Exploring a nanobody interface with a HigA antitoxin

The target is a HigA family addiction module antitoxin from an unclassified Brevundimonas: MKQHRADPIPWDGDYSRFSRPLAHPGEHLRLDYLPEFKLDAQALSRALGLSDDSLVQMLLNEQLSVSLDLASKLGVVFGTSTEYWLNLQASHDQSVVALKHRP

The starting nanobody, numbered sequentially along its chain: QVQLVESGGGSVQAGGSLRLSCAASGNTRYLNIMGWFRQGPGKEREGVASILTSDGSTYYTDSVKGRFTISQDNAKNTIYLQMNSLKPEDTAMYFCAGKDLGGHGSSSGGGTNYWGRGTQVTVSS

Computed backbone of the complex, before any changes:
Amino acid sequence: MKQHRADPIPWDGDYSRFSRPLAHPGEHLRLDYLPEFKLDAQALSRALGLSDDSLVQMLLNEQLSVSLDLASKLGVVFGTSTEYWLNLQASHDQSVVALKHRP
Amino acid sequence: QVQLVESGGGSVQAGGSLRLSCAASGNTRYLNIMGWFRQGPGKEREGVASILTSDGSTYYTDSVKGRFTISQDNAKNTIYLQMNSLKPEDTAMYFCAGKDLGGHGSSSGGGTNYWGRGTQVTVSS
């Protein structure tokens, strides 16, 4: 993999140096997307086609990983790509693993 | 979006000191890493120092260790580069940079890099 020489150290994704995991997709929803779109958990659940808000509450509490299906639905509601949500989840997961394997 | 504005550049004699500032504005809560790059005459841009915004951990390229100090304020919207014992080799355009590993500005959700316009530092012998 080519490394852009201009990146600062540890710019190239060494998550083991972080003191905390990267933001879970639920944090992005809670702090940015729900306020910007004027949605609460029930309204988002209805927009996602869900029968109640339990799944959204789990996501907002960071107790649920974003699946391909959920990522697709979130993309439709918020005008993002499906990959946007999947990559947020992957970055969070990678950072959690990296922190657990610190000596 | 995020905007980064550097200040504090200037001319100084070898052995002198300068302090650079970089103010970040916009949606800064997801800037996971901030740092300084420099590009000297006829050289490629290189990383100088970086800081993890979550806990303040710092990293330096070898040529500036012990002479330069990166720091952030309590609001975490501004970083600084204290440059001591300056050498002519430190002459460069210094750029503030920030990275949002969550990729808010990327169509694929990968990391997003933000750059300032740069501030000139000139160290005379």

All structures and outcomes here are computed predictions, not laboratory measurements.

Q: The starting binder has no reliable pose, so its contacts are unknown. What does p.Tyr30Trp + p.Ser50Arg + p.Ser54Asp do to CDR1 and CDR2?

A: The combination is predicted to be beneficial and becomes the best design so far. Trp30 rests against target Ala23, Glu27, His28, Leu31 and Asp32, hydrogen-bonding to Asp32. Arg50 lies against target Pro10 and Trp11, despite the like-charged Arg17 nearby, and Asp54 hydrogen-bonds to target Ser19. Any of these swaps could be responsible.

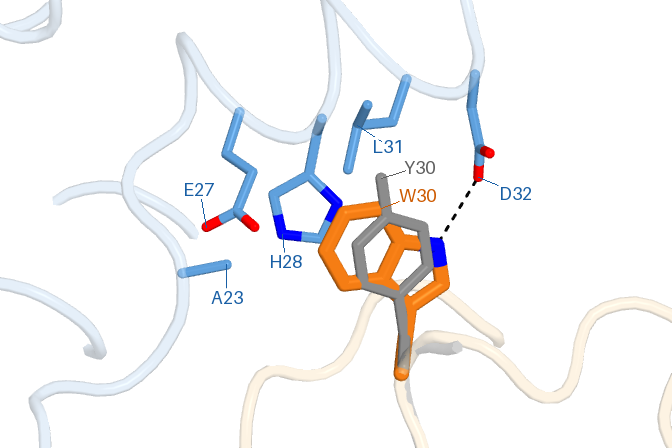
The p.Tyr30Trp swap beside target Ala23, Glu27, His28, Leu31 and Asp32, with the old side chain gray, the new one orange and the target blue. Only one of the repeated predictions is pictured each time, with dashes for its possible hydrogen bonds; a bond that most other predictions lack is treated as absent in the text.

Q: Binder Gly35 grazes target Trp11, Leu52 contacts target Phe18, and CDR3's Leu101 meets target Tyr15, Phe18 and Leu22. How does p.Gly35Arg + p.Leu52Asn + p.Leu101Pro fare?

A: It is predicted to be strongly deleterious, leaving no reliable pose. Losing leucines from a hydrophobic patch or crowding in an arginine could each explain this.

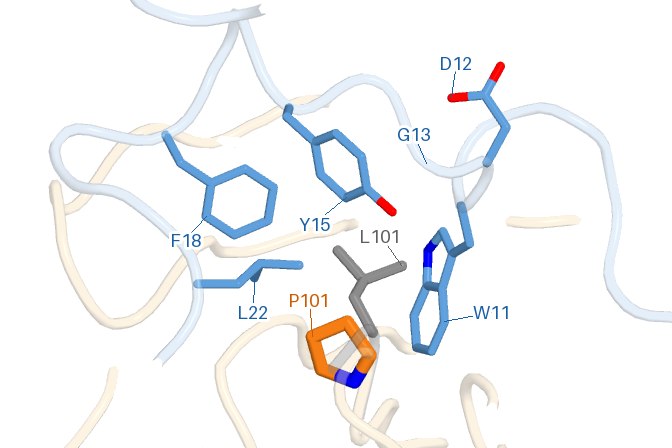
The p.Leu101Pro swap, overlaid on the earlier pose near target Trp11, Tyr15, Phe18 and Leu22.

Q: In CDR1, Asn32 leans on target Phe18. What follows from p.Asn32Asp?

A: This swap is predicted to be deleterious. Asp32 of the binder still meets Phe18, but binder Lys99 loses its hydrogen bond to the target's Trp11 backbone. A negative charge probably sits poorly against the aromatic ring.

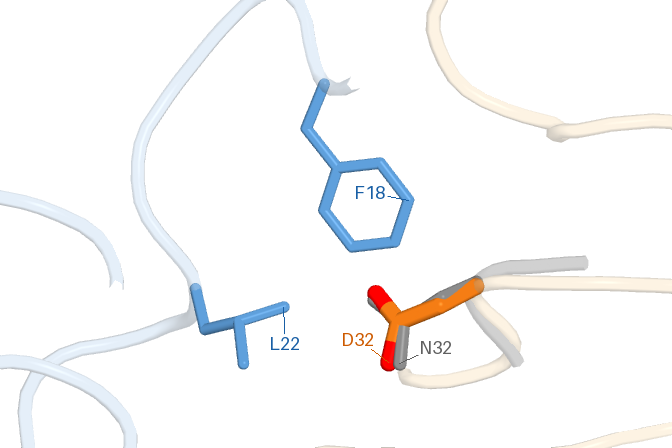
The p.Asn32Asp swap near target Phe18 and Leu22.

Q: CDR1's Arg29 lies against target Leu31, hydrogen-bonds to its backbone and forms a salt bridge with target Asp32. What about p.Arg29Asn?

A: The change is predicted to be severely deleterious, and the pose becomes uncertain. Asparagine can donate hydrogen bonds but lacks the reach and charge that probably matter here.

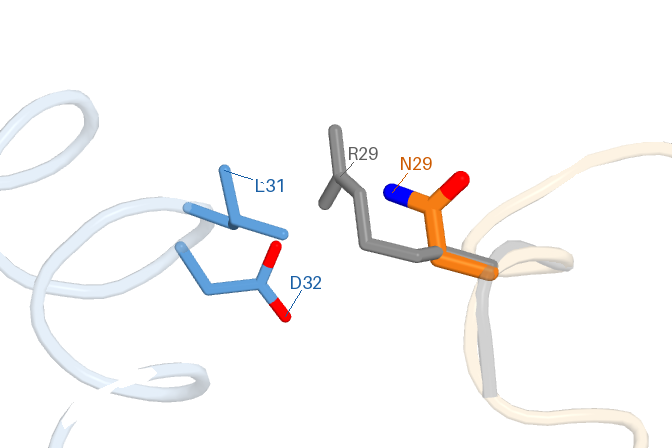
The p.Arg29Asn swap, overlaid on the earlier pose beside target Leu31 and Asp32.

Q: Ser108 in CDR3 makes no consistent target contact. What is the effect of p.Ser108Gly?

A: It is predicted to be neutral and is not kept. Gly108 brushes target Asn87, and binder Ser107 gains a backbone hydrogen bond to that residue, with no clear benefit.

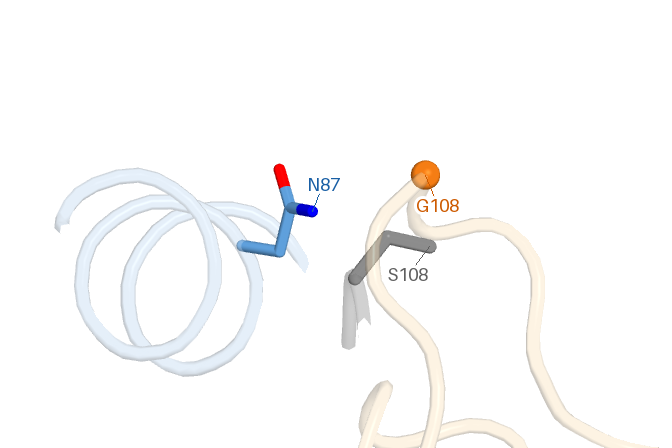
The p.Ser108Gly swap near target Asn87.

Q: CDR1's Asn27 hydrogen-bonds to target Asp32, while CDR3's Ser108 and Gly109 have no stable partners. How does p.Asn27Leu + p.Ser108Leu + p.Gly109Leu compare?

A: This variant is predicted to be strongly deleterious, with no dependable placement. Leucine's side chain cannot keep the bond to Asp32, though the added bulk in CDR3 may also matter.

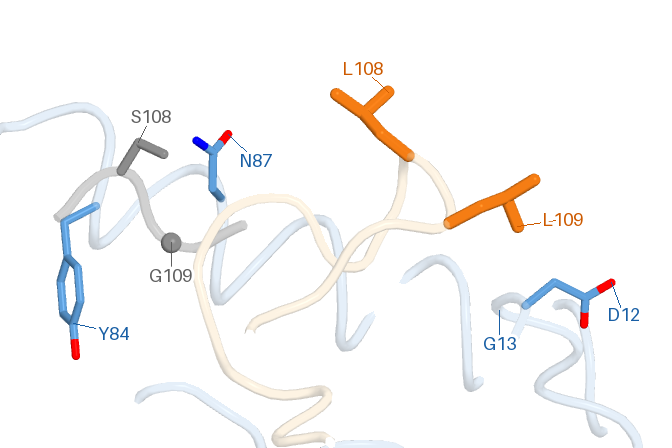
The p.Ser108Leu + p.Gly109Leu swaps, overlaid on the earlier pose near target Asp12, Gly13, Tyr84 and Asn87.

Q: CDR2's Tyr59 skims target Arg17. Binder Leu101 meets target Tyr15, Phe18 and Leu22, and Gly102 grazes target Leu22, Leu88 and Ser91. What comes of p.Tyr59Asn + p.Leu101Ile + p.Gly102Lys?

A: Together they are predicted to be highly deleterious, and the pose is no longer credible. A long, charged lysine may fit badly among the target's leucines, but its effect is not isolated.

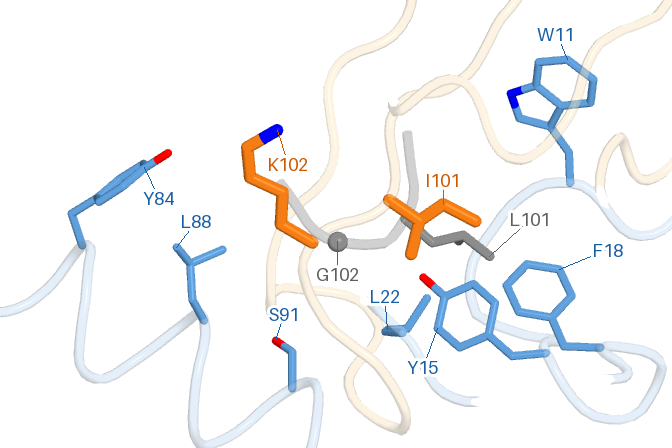
The p.Leu101Ile + p.Gly102Lys swaps near target Tyr15, Phe18, Leu22, Leu88 and Ser91.

Q: Binder Arg29 engages target Leu31 and Asp32. What happens with p.Arg29Tyr?

A: Tyrosine is predicted to be deleterious, though less so than asparagine, and again gives no reliable pose. Its ring and hydroxyl apparently cannot replace the salt bridge.

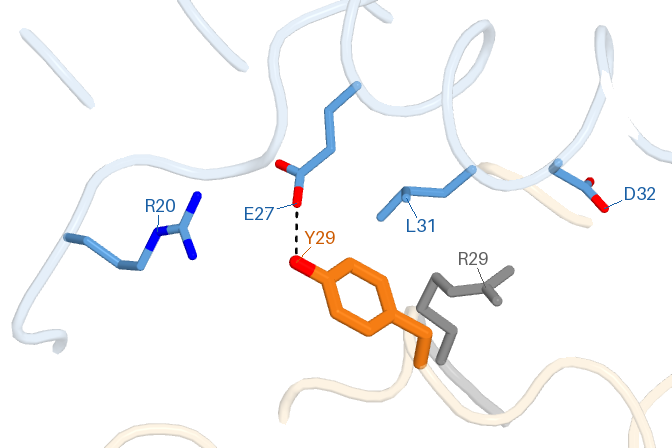
The p.Arg29Tyr swap near target Arg20, Glu27, Leu31 and Asp32.

Q: CDR3's Ser107 has no regular partner on the target. What does p.Ser107Gln bring?

A: The swap is predicted to be neutral and is set aside. Gln107 makes a backbone hydrogen bond to target Ser81, which needs no particular side chain.

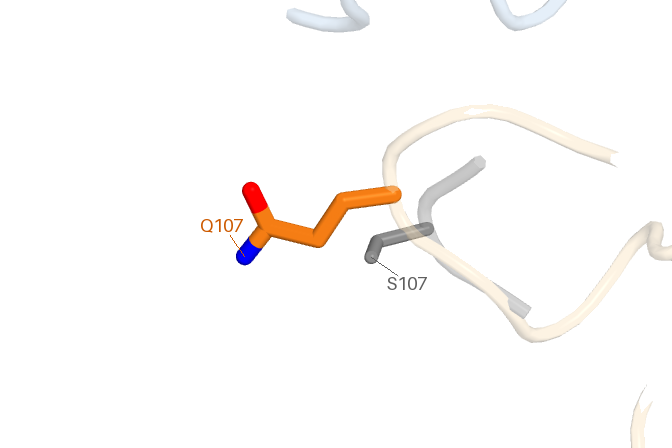
The p.Ser107Gln swap, with no target residue close enough to draw.

Q: Binder Arg29 engages target Leu31 and Asp32, binder Asn32 touches target Phe18, and Asp54 bonds to target Ser19. How does p.Arg29Ala + p.Asn32Ser + p.Asp54Glu turn out?

A: It is predicted to be severely deleterious, without a trustworthy pose. Given the earlier single swaps, losing Arg29 may suffice, although the other changes could contribute.

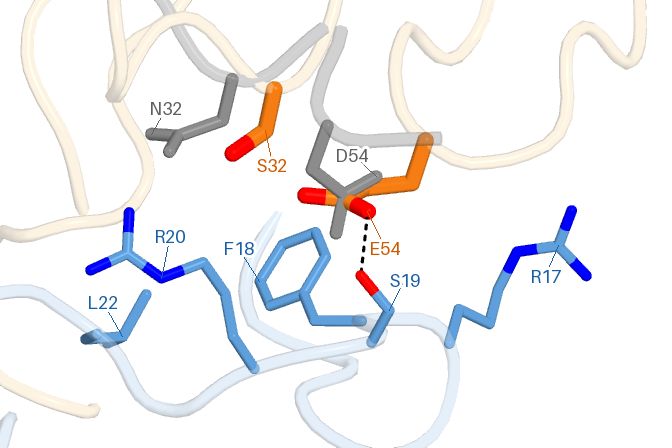
The p.Asp54Glu + p.Asn32Ser swaps near target Arg17, Phe18, Ser19, Arg20 and Leu22.

Q: CDR3's Gly102 lightly touches target Leu22, Leu88 and Ser91. What about p.Gly102Ala?

A: The added methyl is predicted to be neutral and is not retained. Ala102 also skims target His28 and Asn87. Binder Tyr59, His104 and Asn113 gain contacts with target Pro10, Tyr84 and Trp11, respectively, while binder Ile33 leaves target Phe18. A small side chain seems to fit.

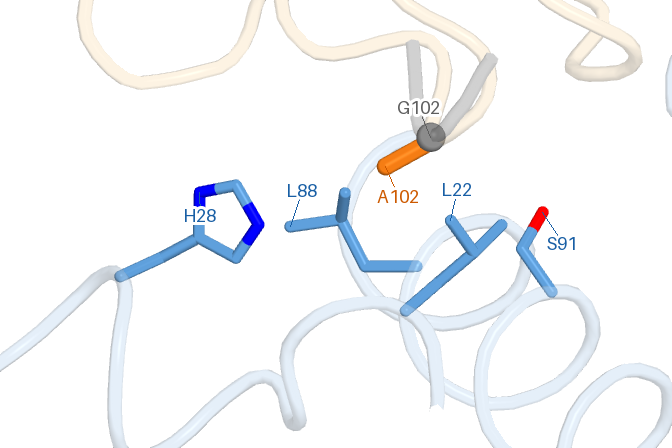
The p.Gly102Ala swap near target Leu22, His28, Leu88 and Ser91.

Q: Binder Ser108 still lacks a consistent contact. How does p.Ser108Tyr compare?

A: This too is predicted to be neutral, so serine stays. Tyr108 only grazes target Asn87, and binder His104 gains contact with target Tyr84. Tolerance of both glycine and tyrosine suggests a position at the interface's edge.

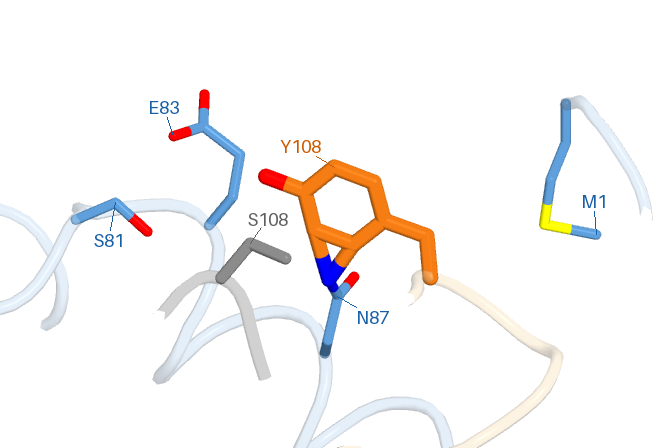
The p.Ser108Tyr swap near target Ser81, Glu83 and Asn87, with the old binder overlaid on the new pose.

Q: Binder Arg29 lies along target Leu31 and pairs with target Asp32. What does p.Arg29Met do?

A: Methionine is predicted to be strongly deleterious, leaving the placement unresolved. It is long and flexible, so arginine's charged, hydrogen-bonding tip is probably what every replacement has lacked.

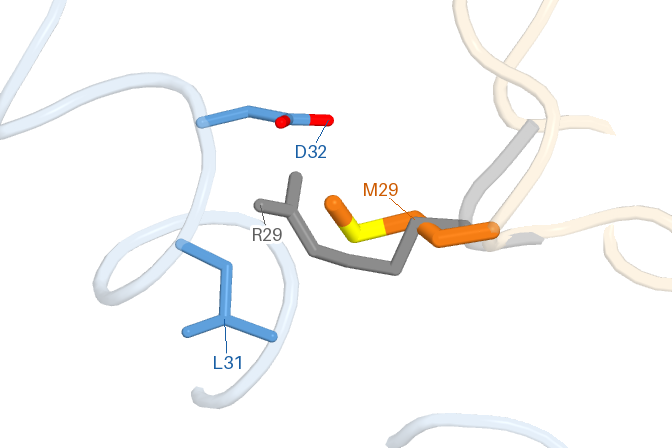
The p.Arg29Met swap beside target Leu31 and Asp32.

Q: Binder Trp30 covers target Ala23, Glu27, His28, Leu31 and Asp32, and Arg50 meets target Pro10 and Trp11. CDR3's His104 hydrogen-bonds to target His28, Asp32 and Tyr84 and touches Tyr33. What follows from p.Trp30Leu + p.Arg50Trp + p.His104Ser?

A: The set is predicted to be deleterious, with no convincing pose. Leucine lacks tryptophan's broad ring and hydrogen-bond donor, and serine lacks histidine's reach, but no single cause can be assigned.

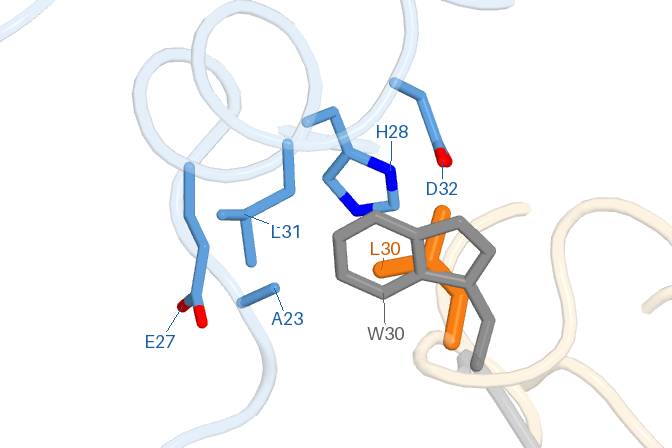
The p.Trp30Leu swap near target Ala23, Glu27, His28, Leu31 and Asp32.

Q: CDR2's Asp55 rests against target Ser19. What is the effect of p.Asp55Asn?

A: It is predicted to be beneficial and joins the best design so far. Asn55 hydrogen-bonds to target Ser19 and the Arg17 backbone, plausibly because an amide can donate hydrogen bonds where a carboxylate cannot. The pose shifts: binder Phe37 moves from target Trp11 to Pro10, Asp54 trades its Ser19 bond for contact with target Phe18, Lys99 reaches target Ile9, and Ala97 leaves Trp11.

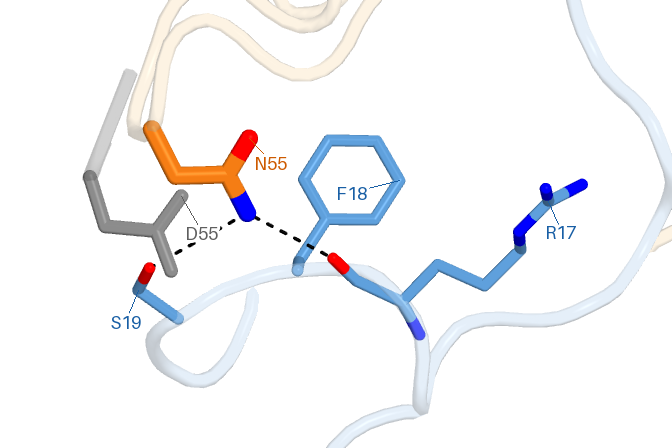
The p.Asp55Asn swap near target Arg17, Phe18 and Ser19.

Q: Binder Leu101 now contacts target Trp11, Phe18 and Leu22, with a backbone hydrogen bond to target Ser91. How does p.Leu101Trp fare?

A: Tryptophan is predicted to be beneficial and is carried forward. It nestles against target Tyr15, Phe18 and Leu22, where its larger ring probably covers more hydrophobic surface. The pose shifts again, returning binder Phe37 from target Pro10 to Trp11, while Arg50 gains target Ile9 and a hydrogen bond to the Pro10 backbone. Binder Asp54 leaves Phe18, and Asn55 loses its Ser19 bond.

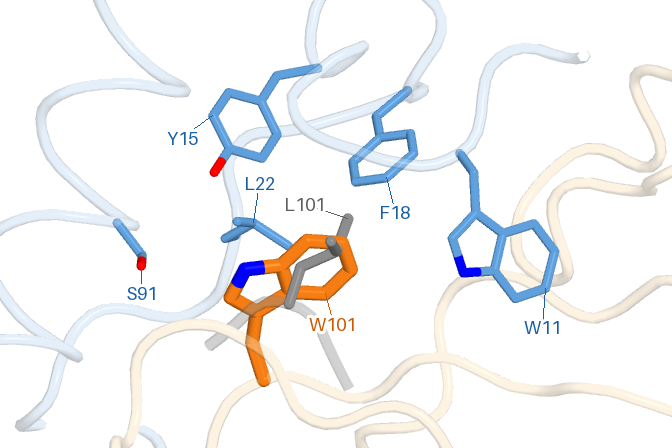
The p.Leu101Trp swap among target Trp11, Tyr15, Phe18, Leu22 and Ser91.

Q: CDR2's Ser57 has no consistent contact, and Tyr59 lies against target Ile9 and Pro10. Binder His104 now touches target Asp32 and Tyr33 and hydrogen-bonds to Glu36. What comes of p.Ser57Lys + p.Tyr59Ser + p.His104Phe?

A: The combination is predicted to be neutral and is not adopted. Lys57 skims target Arg17, Ser59 keeps only Pro10, and Phe104 contacts target Asp32, Tyr33, Glu36 and Phe37. The binder's own Phe37 leaves target Ile9. New packing may offset the lost contacts.

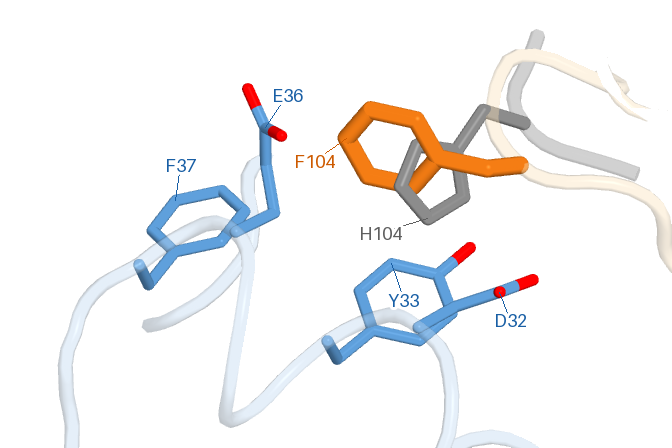
The p.His104Phe swap near target Asp32, Tyr33, Glu36 and Phe37.

The best design overall carries p.Tyr30Trp + p.Ser50Arg + p.Ser54Asp + p.Asp55Asn + p.Leu101Trp. It is predicted to be far better than the start, with a confidently modelled interface.

Its sequence is: QVQLVESGGGSVQAGGSLRLSCAASGNTRWLNIMGWFRQGPGKEREGVARILTDNGSTYYTDSVKGRFTISQDNAKNTIYLQMNSLKPEDTAMYFCAGKDWGGHGSSSGGGTNYWGRGTQVTVSS

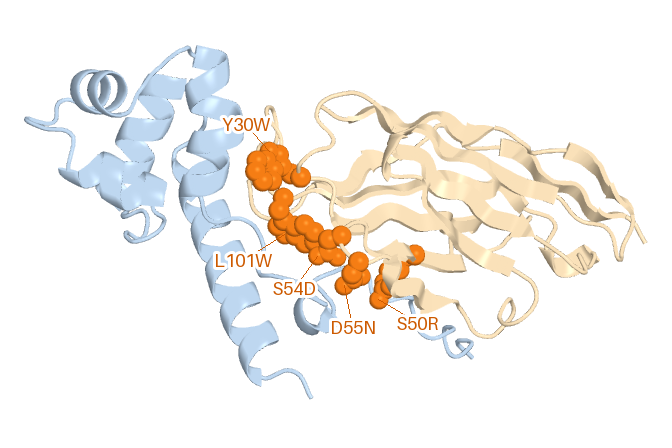
The whole final complex, with the target pale blue, the binder pale orange and the changed side chains as orange spheres.

Around target Leu31 and Asp32, the predictions favor a positively charged Arg29, accompanied by the hydrogen-bond donors Asn27 and Trp30, though those two were never varied alone. At target Tyr15, Phe18 and Leu22, they favor a large aromatic at binder position 101, with Leu52 and Ile33 also covering Phe18. Near the target's Arg17 backbone, they prefer an amide at position 55, beside Asp54 bonding to target Ser19. Binder Phe37, Arg50, Tyr59 and Lys99 surround target Ile9 to Trp11, and Lys99 forms a salt bridge with target Asp12.

The predictions argue against removing Arg29 or putting a negative charge at binder position 32. Glycine or alanine suits position 102, while the single swaps at 107 and 108 offer no predicted gain.